User: The target is a YebG family protein from Pseudomonas: MAVETFYRSTRDKDSEFMDRKSADAHDQMLELAEKIAESLGRNFPDMNEKHCEDLGIFMAKNRGAFTAAFKGNLAALSEINAAAPAE

The starting minibinder is: SEEEEEEIKETIRDVRLLSAYAYVLFDMVKDNASPEIIKKVKELMKRAKELVKKLEKAKDQKEFEKTLSEILKINQEIFKILEKEQKKMEKANN

Structure prediction before any mutation:
């Protein structure tokens, strides 16, 4: 008989993970996404709240691709662009 | 061609996303940055914003590529400045 242990994200109660590091990483991503969404709302006041939230999650999930793009690899964004929230 | 037009649209979207992300990064560090750094980043962002408008209106490939190159150089400079400021904040908190 095997015992399985699950961890639930505190910011997304519908998500379960097999280990604590994955749950903590998901919570950290969601916390960053919230901060990004608040910044987007301040910088782009005509953008509605749902779009700010969706873009915040997109940016938080894809920090590596944005960093690569800033360093000269714009193609990193092209690879994830099909998953981007519609404006 | 249809393929070239789609690539242009994707490039413009990517540049807009990168520009938005730069504003987010600036927002995260500006309260801890010197007035000189804030002024320099704001000037770079203003120039990048103007160039994005020019990119959207470019009518030939040479103008598009030149404008894109200028935008990417400015964004790299902005990122270099903001990354340095973020690292300073991380050291101050440790």
């Amino acid at each position: 008989m095997a015992v399985e242990t699950f961890y639930r994200s505190t910011r997304d109660k519908d998500s379960e993970f097999m280990d604590r590091k994955s749950a903590d990483a998901h919570d950290q991503m969601l916390e960053l996404a919230e901060k990004i969404a608040e910044s987007l709302g301040r910088n782009f006041p005509d953008m509605n709240e749902k779009h700010c939230e969706d873009l915040g999650i997109f940016m938080a999930k894809n920090r590596g691709a944005f960093t690569a793009a800033f360093k000269g690899n714009l193609a990193a964004l092209s690879e994830i662009n099909a998953a981007a929230p519609a404006e | 061609s249809e393929e070239e037009e789609e690539e242009i649209k994707e490039t413009i979207r990517d540049v807009r996303l990168l520009s938005a992300y730069a504003y987010v990064l600036f927002d995260m560090v500006k309260d801890n940055a010197s007035p000189e750094i804030i002024k320099k980043v704001k000037e770079l962002m203003k120039r990048a914003k103007e160039l994005v408008k020019k990119l959207e209106k470019a009518k030939d490939q040479k103008e598009f590529e030149k404008t894109l190159s200028e935008i990417l150089k400015i964004n790299q400079e902005i990122f270099k400045i903001l990354e340095k400021e973020q690292k300073k904040m991380e050291k101050a908190n440790n």

Model: All structures and binding effects discussed here are computed by a model, not measured.

User: What does p.Phe79Val do? The binder's Phe79 rests against target Thr67 and Phe70.

Model: Predicted affinity is lower, so the starting design remains the incumbent. Valine keeps Phe70 but misses Thr67, and binder Arg13 leaves target Asn81. Whether either loss causes the drop is unclear.

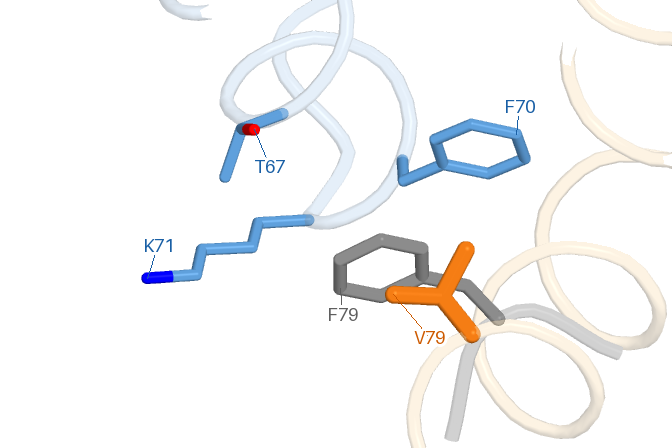
Binder p.Phe79Val near target Thr67 and Phe70, with the old side chain gray, the new orange and target residues blue. Throughout, dashed lines are the polar contacts of just the one model drawn; the description keeps to bonds found in a majority of the models.

User: And p.Ala22Leu with p.Tyr23Met? Ala22 touches target Phe70, while Tyr23 lies against target Asn43 and Phe44.

Model: This variant comes out ahead in the prediction and becomes the incumbent. Both positions keep their partners, and binder Gln76 gains a hydrogen bond to the target's Phe70 backbone. Leucine may cover that ring better, though neither replacement is isolated.

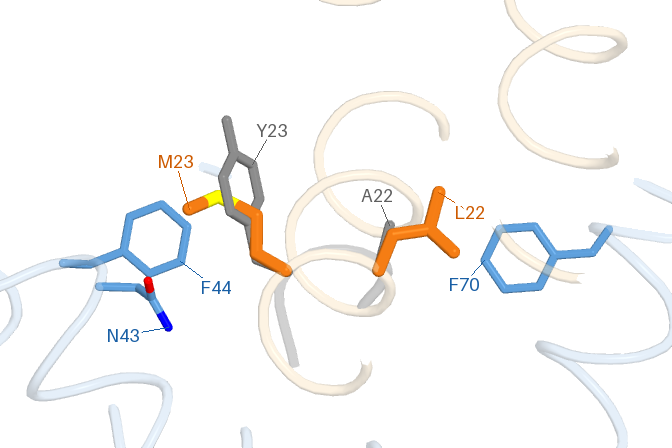
Binder p.Ala22Leu and p.Tyr23Met with target Asn43, Phe44 and Phe70.

User: How about p.Leu17Ala with p.Ala20Arg? Leu17 meets target Phe66 and Leu77, and Ala20 meets target Phe44.

Model: The pair falls behind in the prediction. Ala17 loses Leu77, Arg20 adds target Met47, and binder Gln76 loses its hydrogen bond. Reduced nonpolar contact or a charge among oily residues could be responsible.

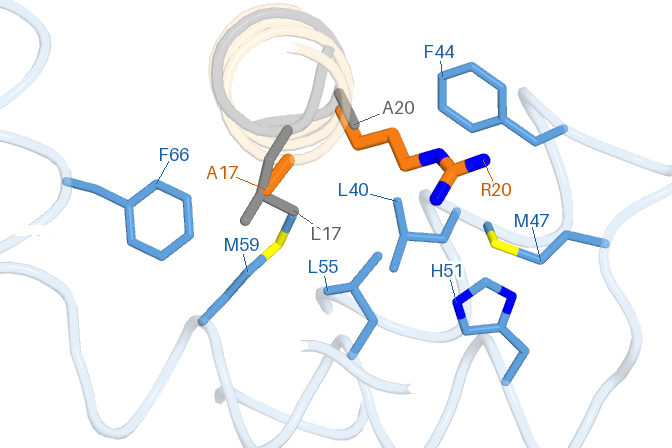
Binder p.Leu17Ala and p.Ala20Arg near target Phe44, Met47 and Phe66.

User: What about p.Leu22Gln, where leucine sits against target Phe70?

Model: Predicted affinity is much lower. Glutamine still reaches Phe70, but the bond from binder Gln76 disappears. A polar amide probably suits this aromatic surface poorly.

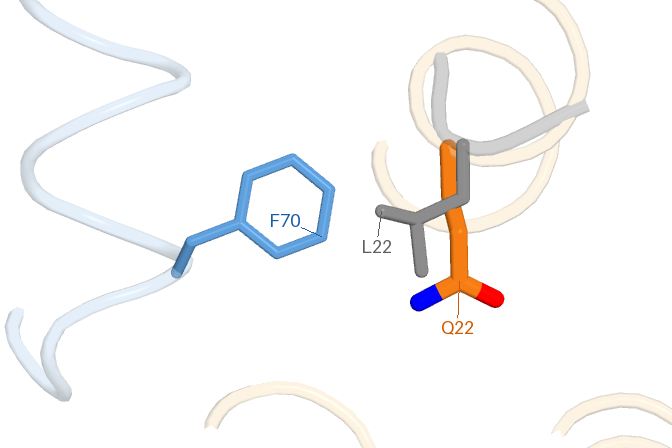
Binder p.Leu22Gln beside target Phe70.

User: Consider p.Asp27Asn with p.Met28Trp. Asp27 hydrogen-bonds to target Ser39 and forms a salt bridge with target Arg42, while Met28 touches target Lys35 and Ile36.

Model: The variant lands far behind in the prediction, with no reliable binding arrangement to inspect. Asparagine lacks the charge for a salt bridge, and tryptophan may be too bulky; either could matter.

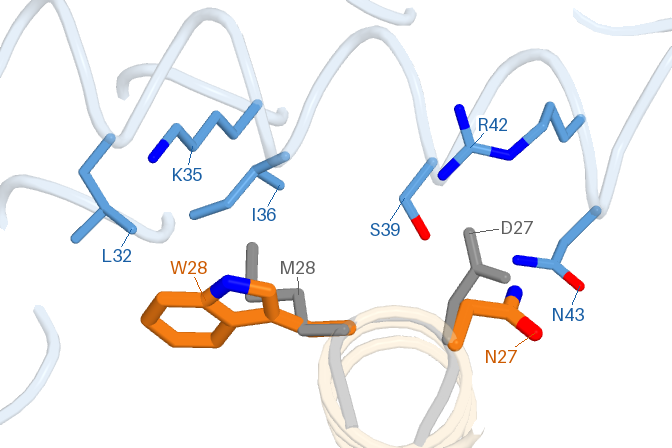
Binder p.Asp27Asn and p.Met28Trp, overlaid on the earlier design's pose, near target Lys35, Ile36, Ser39 and Arg42.

User: And p.Arg13Glu with p.Tyr21Phe? Arg13 grazes target Asn81 and Ala86, and Tyr21 nestles against target Met59, Phe66 and Phe70.

Model: Together they give much lower predicted affinity. Glu13 still brushes Asn81 and Phe21 keeps all its partners, so contacts explain little. The reversed charge or missing hydroxyl might be at fault.

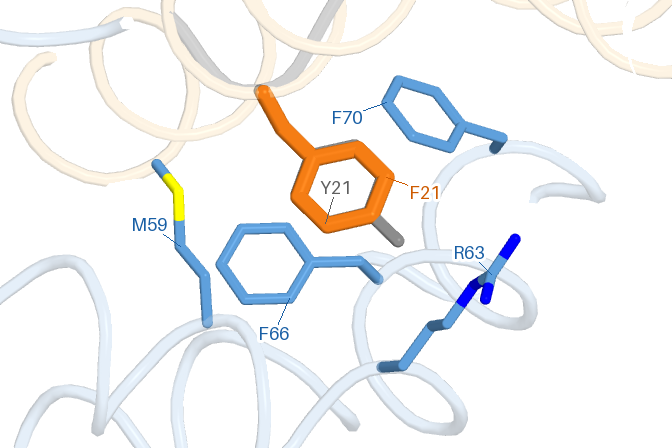
Binder p.Tyr21Phe among target Met59, Phe66 and Phe70.

User: What happens with p.Val24His and p.Met28Gln? Val24 fits against target Ile36, Ser39 and Leu40, and Met28 against target Lys35 and Ile36.

Model: The prediction puts this variant far behind. His24 keeps Ile36 but trades Ser39 and Leu40 for Lys35, while Gln28 makes no lasting contact. Greater polarity probably hurts against this largely nonpolar patch.

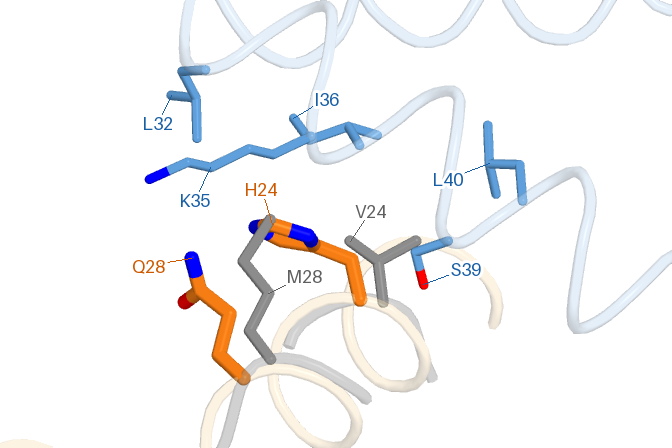
Binder p.Val24His and p.Met28Gln near target Lys35, Ile36, Ser39 and Leu40.

User: What of p.Leu18Met with p.Met23Tyr? Leu18 touches target Phe66, Ala69, Phe70 and Leu77, and Met23 touches target Asn43 and Phe44.

Model: Predicted affinity is higher, making this the incumbent. Met18 gives up Phe66, the restored Tyr23 meets only Asn43, and binder Arg13 settles against target Asn81. Flexible methionine may fit better, but the contacts don't show which replacement helps.

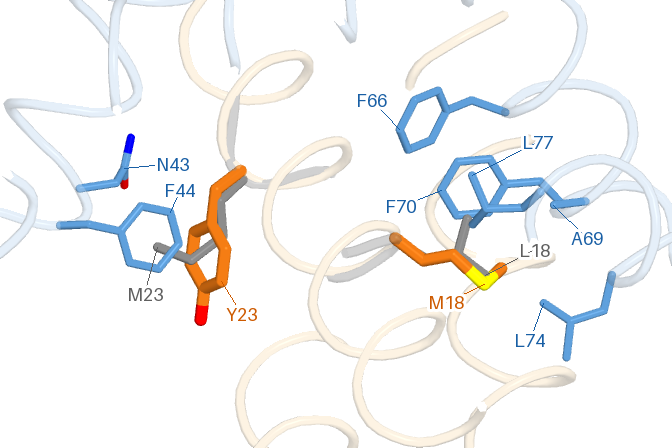
Binder p.Leu18Met and p.Met23Tyr with target Asn43, Ala69, Phe70 and Leu77.

User: And p.Asp14Ile? Asp14 lies against target Leu74 and Leu77 and hydrogen-bonds to target Ser78 and Asn81.

Model: It comes out ahead in the prediction and takes over as incumbent. Isoleucine contacts Leu74, Leu77 and Ser78. Binder Arg13 now hydrogen-bonds to the target backbone at Ile80 and Ala82, and binder Arg16 at Ala86. Removing a charge beside the leucines plausibly outweighs losing aspartate's bonds.

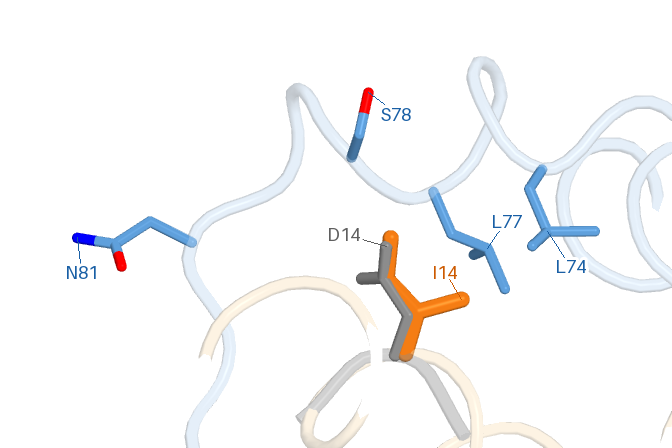
Binder p.Asp14Ile with target Leu74, Leu77, Ser78 and Asn81.

User: How does p.Phe79Ala fare? Phe79 still touches target Thr67 and Phe70.

Model: Predicted affinity is about unchanged, and the incumbent stays. Alanine retains only Phe70, as valine did in the starting design, so losing Thr67 seems a poor explanation for that earlier drop.

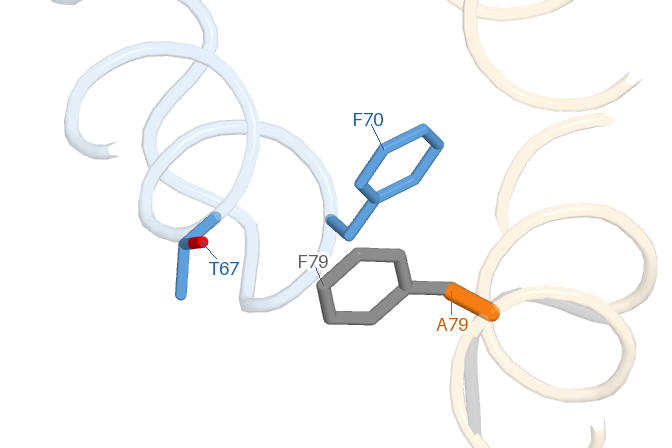
Binder p.Phe79Ala beside target Thr67 and Phe70.

User: What about p.Ala20Leu with p.Tyr23Leu? Ala20 meets target Phe44 and Pro85, and Tyr23 meets target Asn43 and Phe44.

Model: This pair comes out behind in the prediction. Leu23 keeps its partners, while Leu20 swaps Pro85 for target Leu40 and Met59. Binder Arg13 changes backbone partners and Arg16 loses its bond. Bulk at position 20 may displace the target's tail, though Leu23 could contribute.

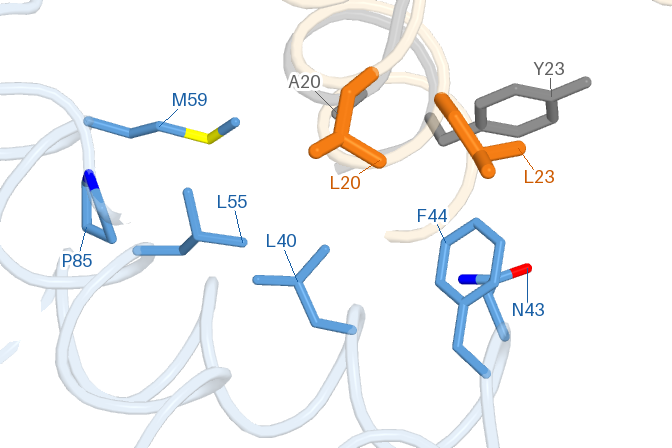
Binder p.Ala20Leu and p.Tyr23Leu near target Leu40, Asn43, Phe44, Met59 and Pro85.

User: And p.Leu72Gln with p.Asn75Gly? Leu72 contacts target Leu74, and Asn75 contacts target Phe70.

Model: The variant is roughly level in the prediction and isn't kept. Both new residues only skim the target, while binder Met18 picks up target Leu77. These third-helix contacts appear to matter little.

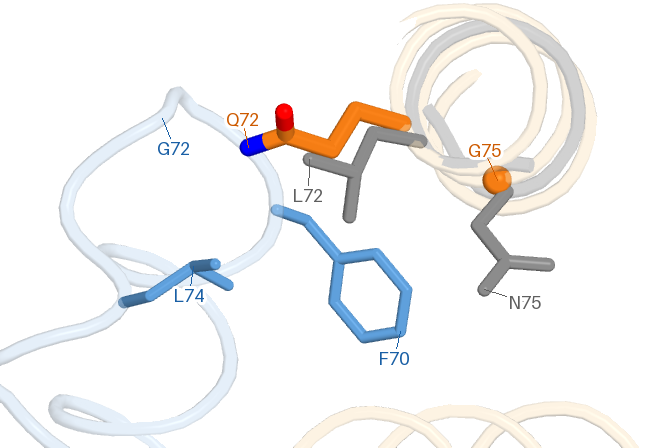
Binder p.Leu72Gln and p.Asn75Gly near target Phe70, Gly72 and Leu74.

User: Take p.Met18Trp with p.Met28Trp. Met18 rests on target Ala69 and Phe70, and Met28 lightly brushes target Leu32 and Ile36.

Model: Predicted affinity is far lower, and no dependable complex emerges. The large rings may crowd the interface. Both variants carrying Trp28 behave this way, but it never appears alone.

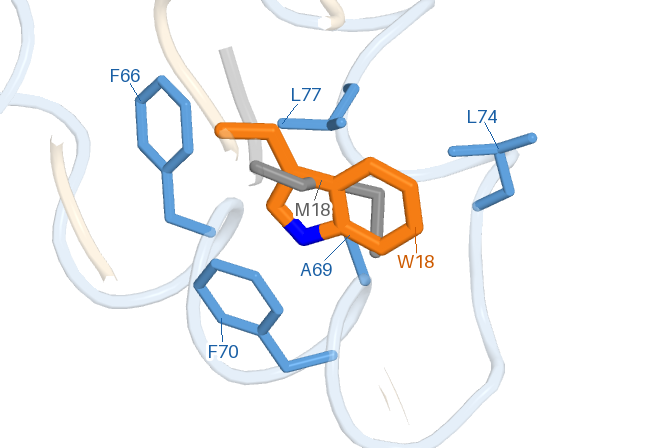
Binder p.Met18Trp near target Phe66, Ala69, Phe70 and Leu77.

User: What does p.Tyr21Phe do alone? Tyr21 still sits among target Met59, Phe66 and Phe70.

Model: It trails the incumbent in the prediction. The ring keeps those contacts, but binder Arg13 shifts its hydrogen bonds along the target's tail and Arg16 loses its own. The hydroxyl seems useful, though no direct bond explains why.

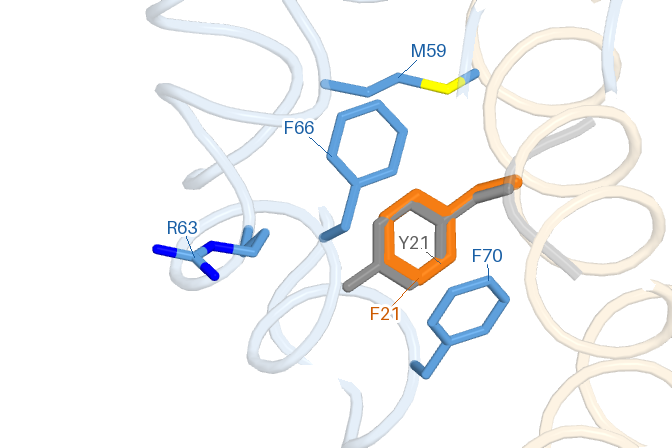
Binder p.Tyr21Phe with target Met59, Arg63, Phe66 and Phe70.

User: And p.Ile14Phe, where isoleucine touches target Leu74, Leu77 and Ser78?

Model: The replacement lowers predicted affinity. Phenylalanine keeps the leucines but loses Ser78. Despite a new salt bridge from binder Glu83 to target Lys71, the bonds to the target's Ile80 and Ala86 backbone vanish. Shape probably matters here alongside hydrophobicity.

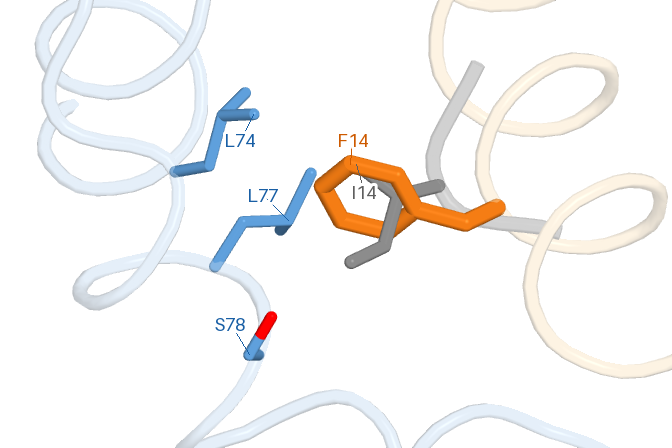
Binder p.Ile14Phe against target Leu74, Leu77 and Ser78.

User: How about p.Arg13Trp with p.Phe79Met? Arg13 hydrogen-bonds to the target backbone at Ile80 and Ala82, and Phe79 touches target Thr67 and Phe70.

Model: This variant falls far behind in the prediction. Trp13 merely leans on target Asn81, and Met79 keeps only Phe70. Binder Arg16 releases target Ala86, and binder Ile14 loses target Leu77. Since position 79 tolerates alanine, losing arginine is the likelier cause, though unproven.

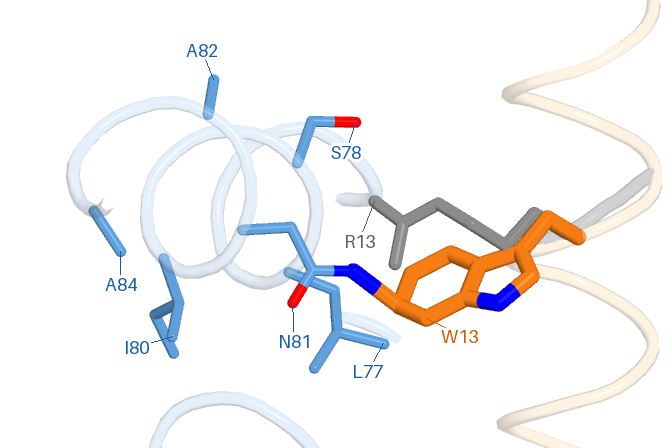
Binder p.Arg13Trp near target Ile80, Asn81 and Ala82.

User: Which design is best overall, and what does this target want?

Model: The incumbent carrying p.Asp14Ile, p.Leu18Met and p.Ala22Leu has much higher predicted affinity than the start, with a confidently modelled interface: SEEEEEEIKETIRIVRLMSAYLYVLFDMVKDNASPEIIKKVKELMKRAKELVKKLEKAKDQKEFEKTLSEILKINQEIFKILEKEQKKMEKANN

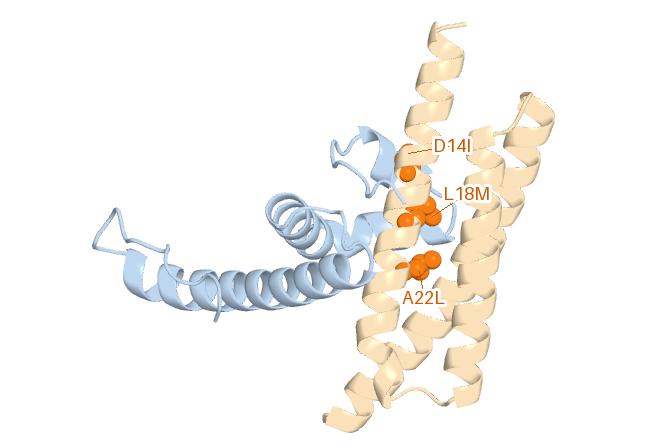
The final complex, with the target pale blue, the binder pale orange and side chains differing from the start as orange spheres.

The predictions favor a largely nonpolar face on the binder's first helix. Ile14 suits target Leu74 and Leu77 better than aspartate or phenylalanine does. Met18, Tyr21 and Leu22 surround target Phe70, with tyrosine preferred to phenylalanine at 21 and leucine strongly preferred to glutamine at 22.

Paired replacements suggest, less firmly, keeping nonpolar Leu17, small Ala20 by target Phe44, and compact Val24 against target Ile36 and Leu40. They also favor charges at the ends of this face: Arg13 for the backbone of the target's tail, which binder Arg16 also holds, and Asp27 for target Ser39 and Arg42.

Binder positions 72 and 75 look tolerant, and 79 accepts alanine, though valine fares worse. The predictions argue against polar side chains in the nonpolar center and, tentatively, against bulk at 20 or tryptophan at 13, 18 or 28.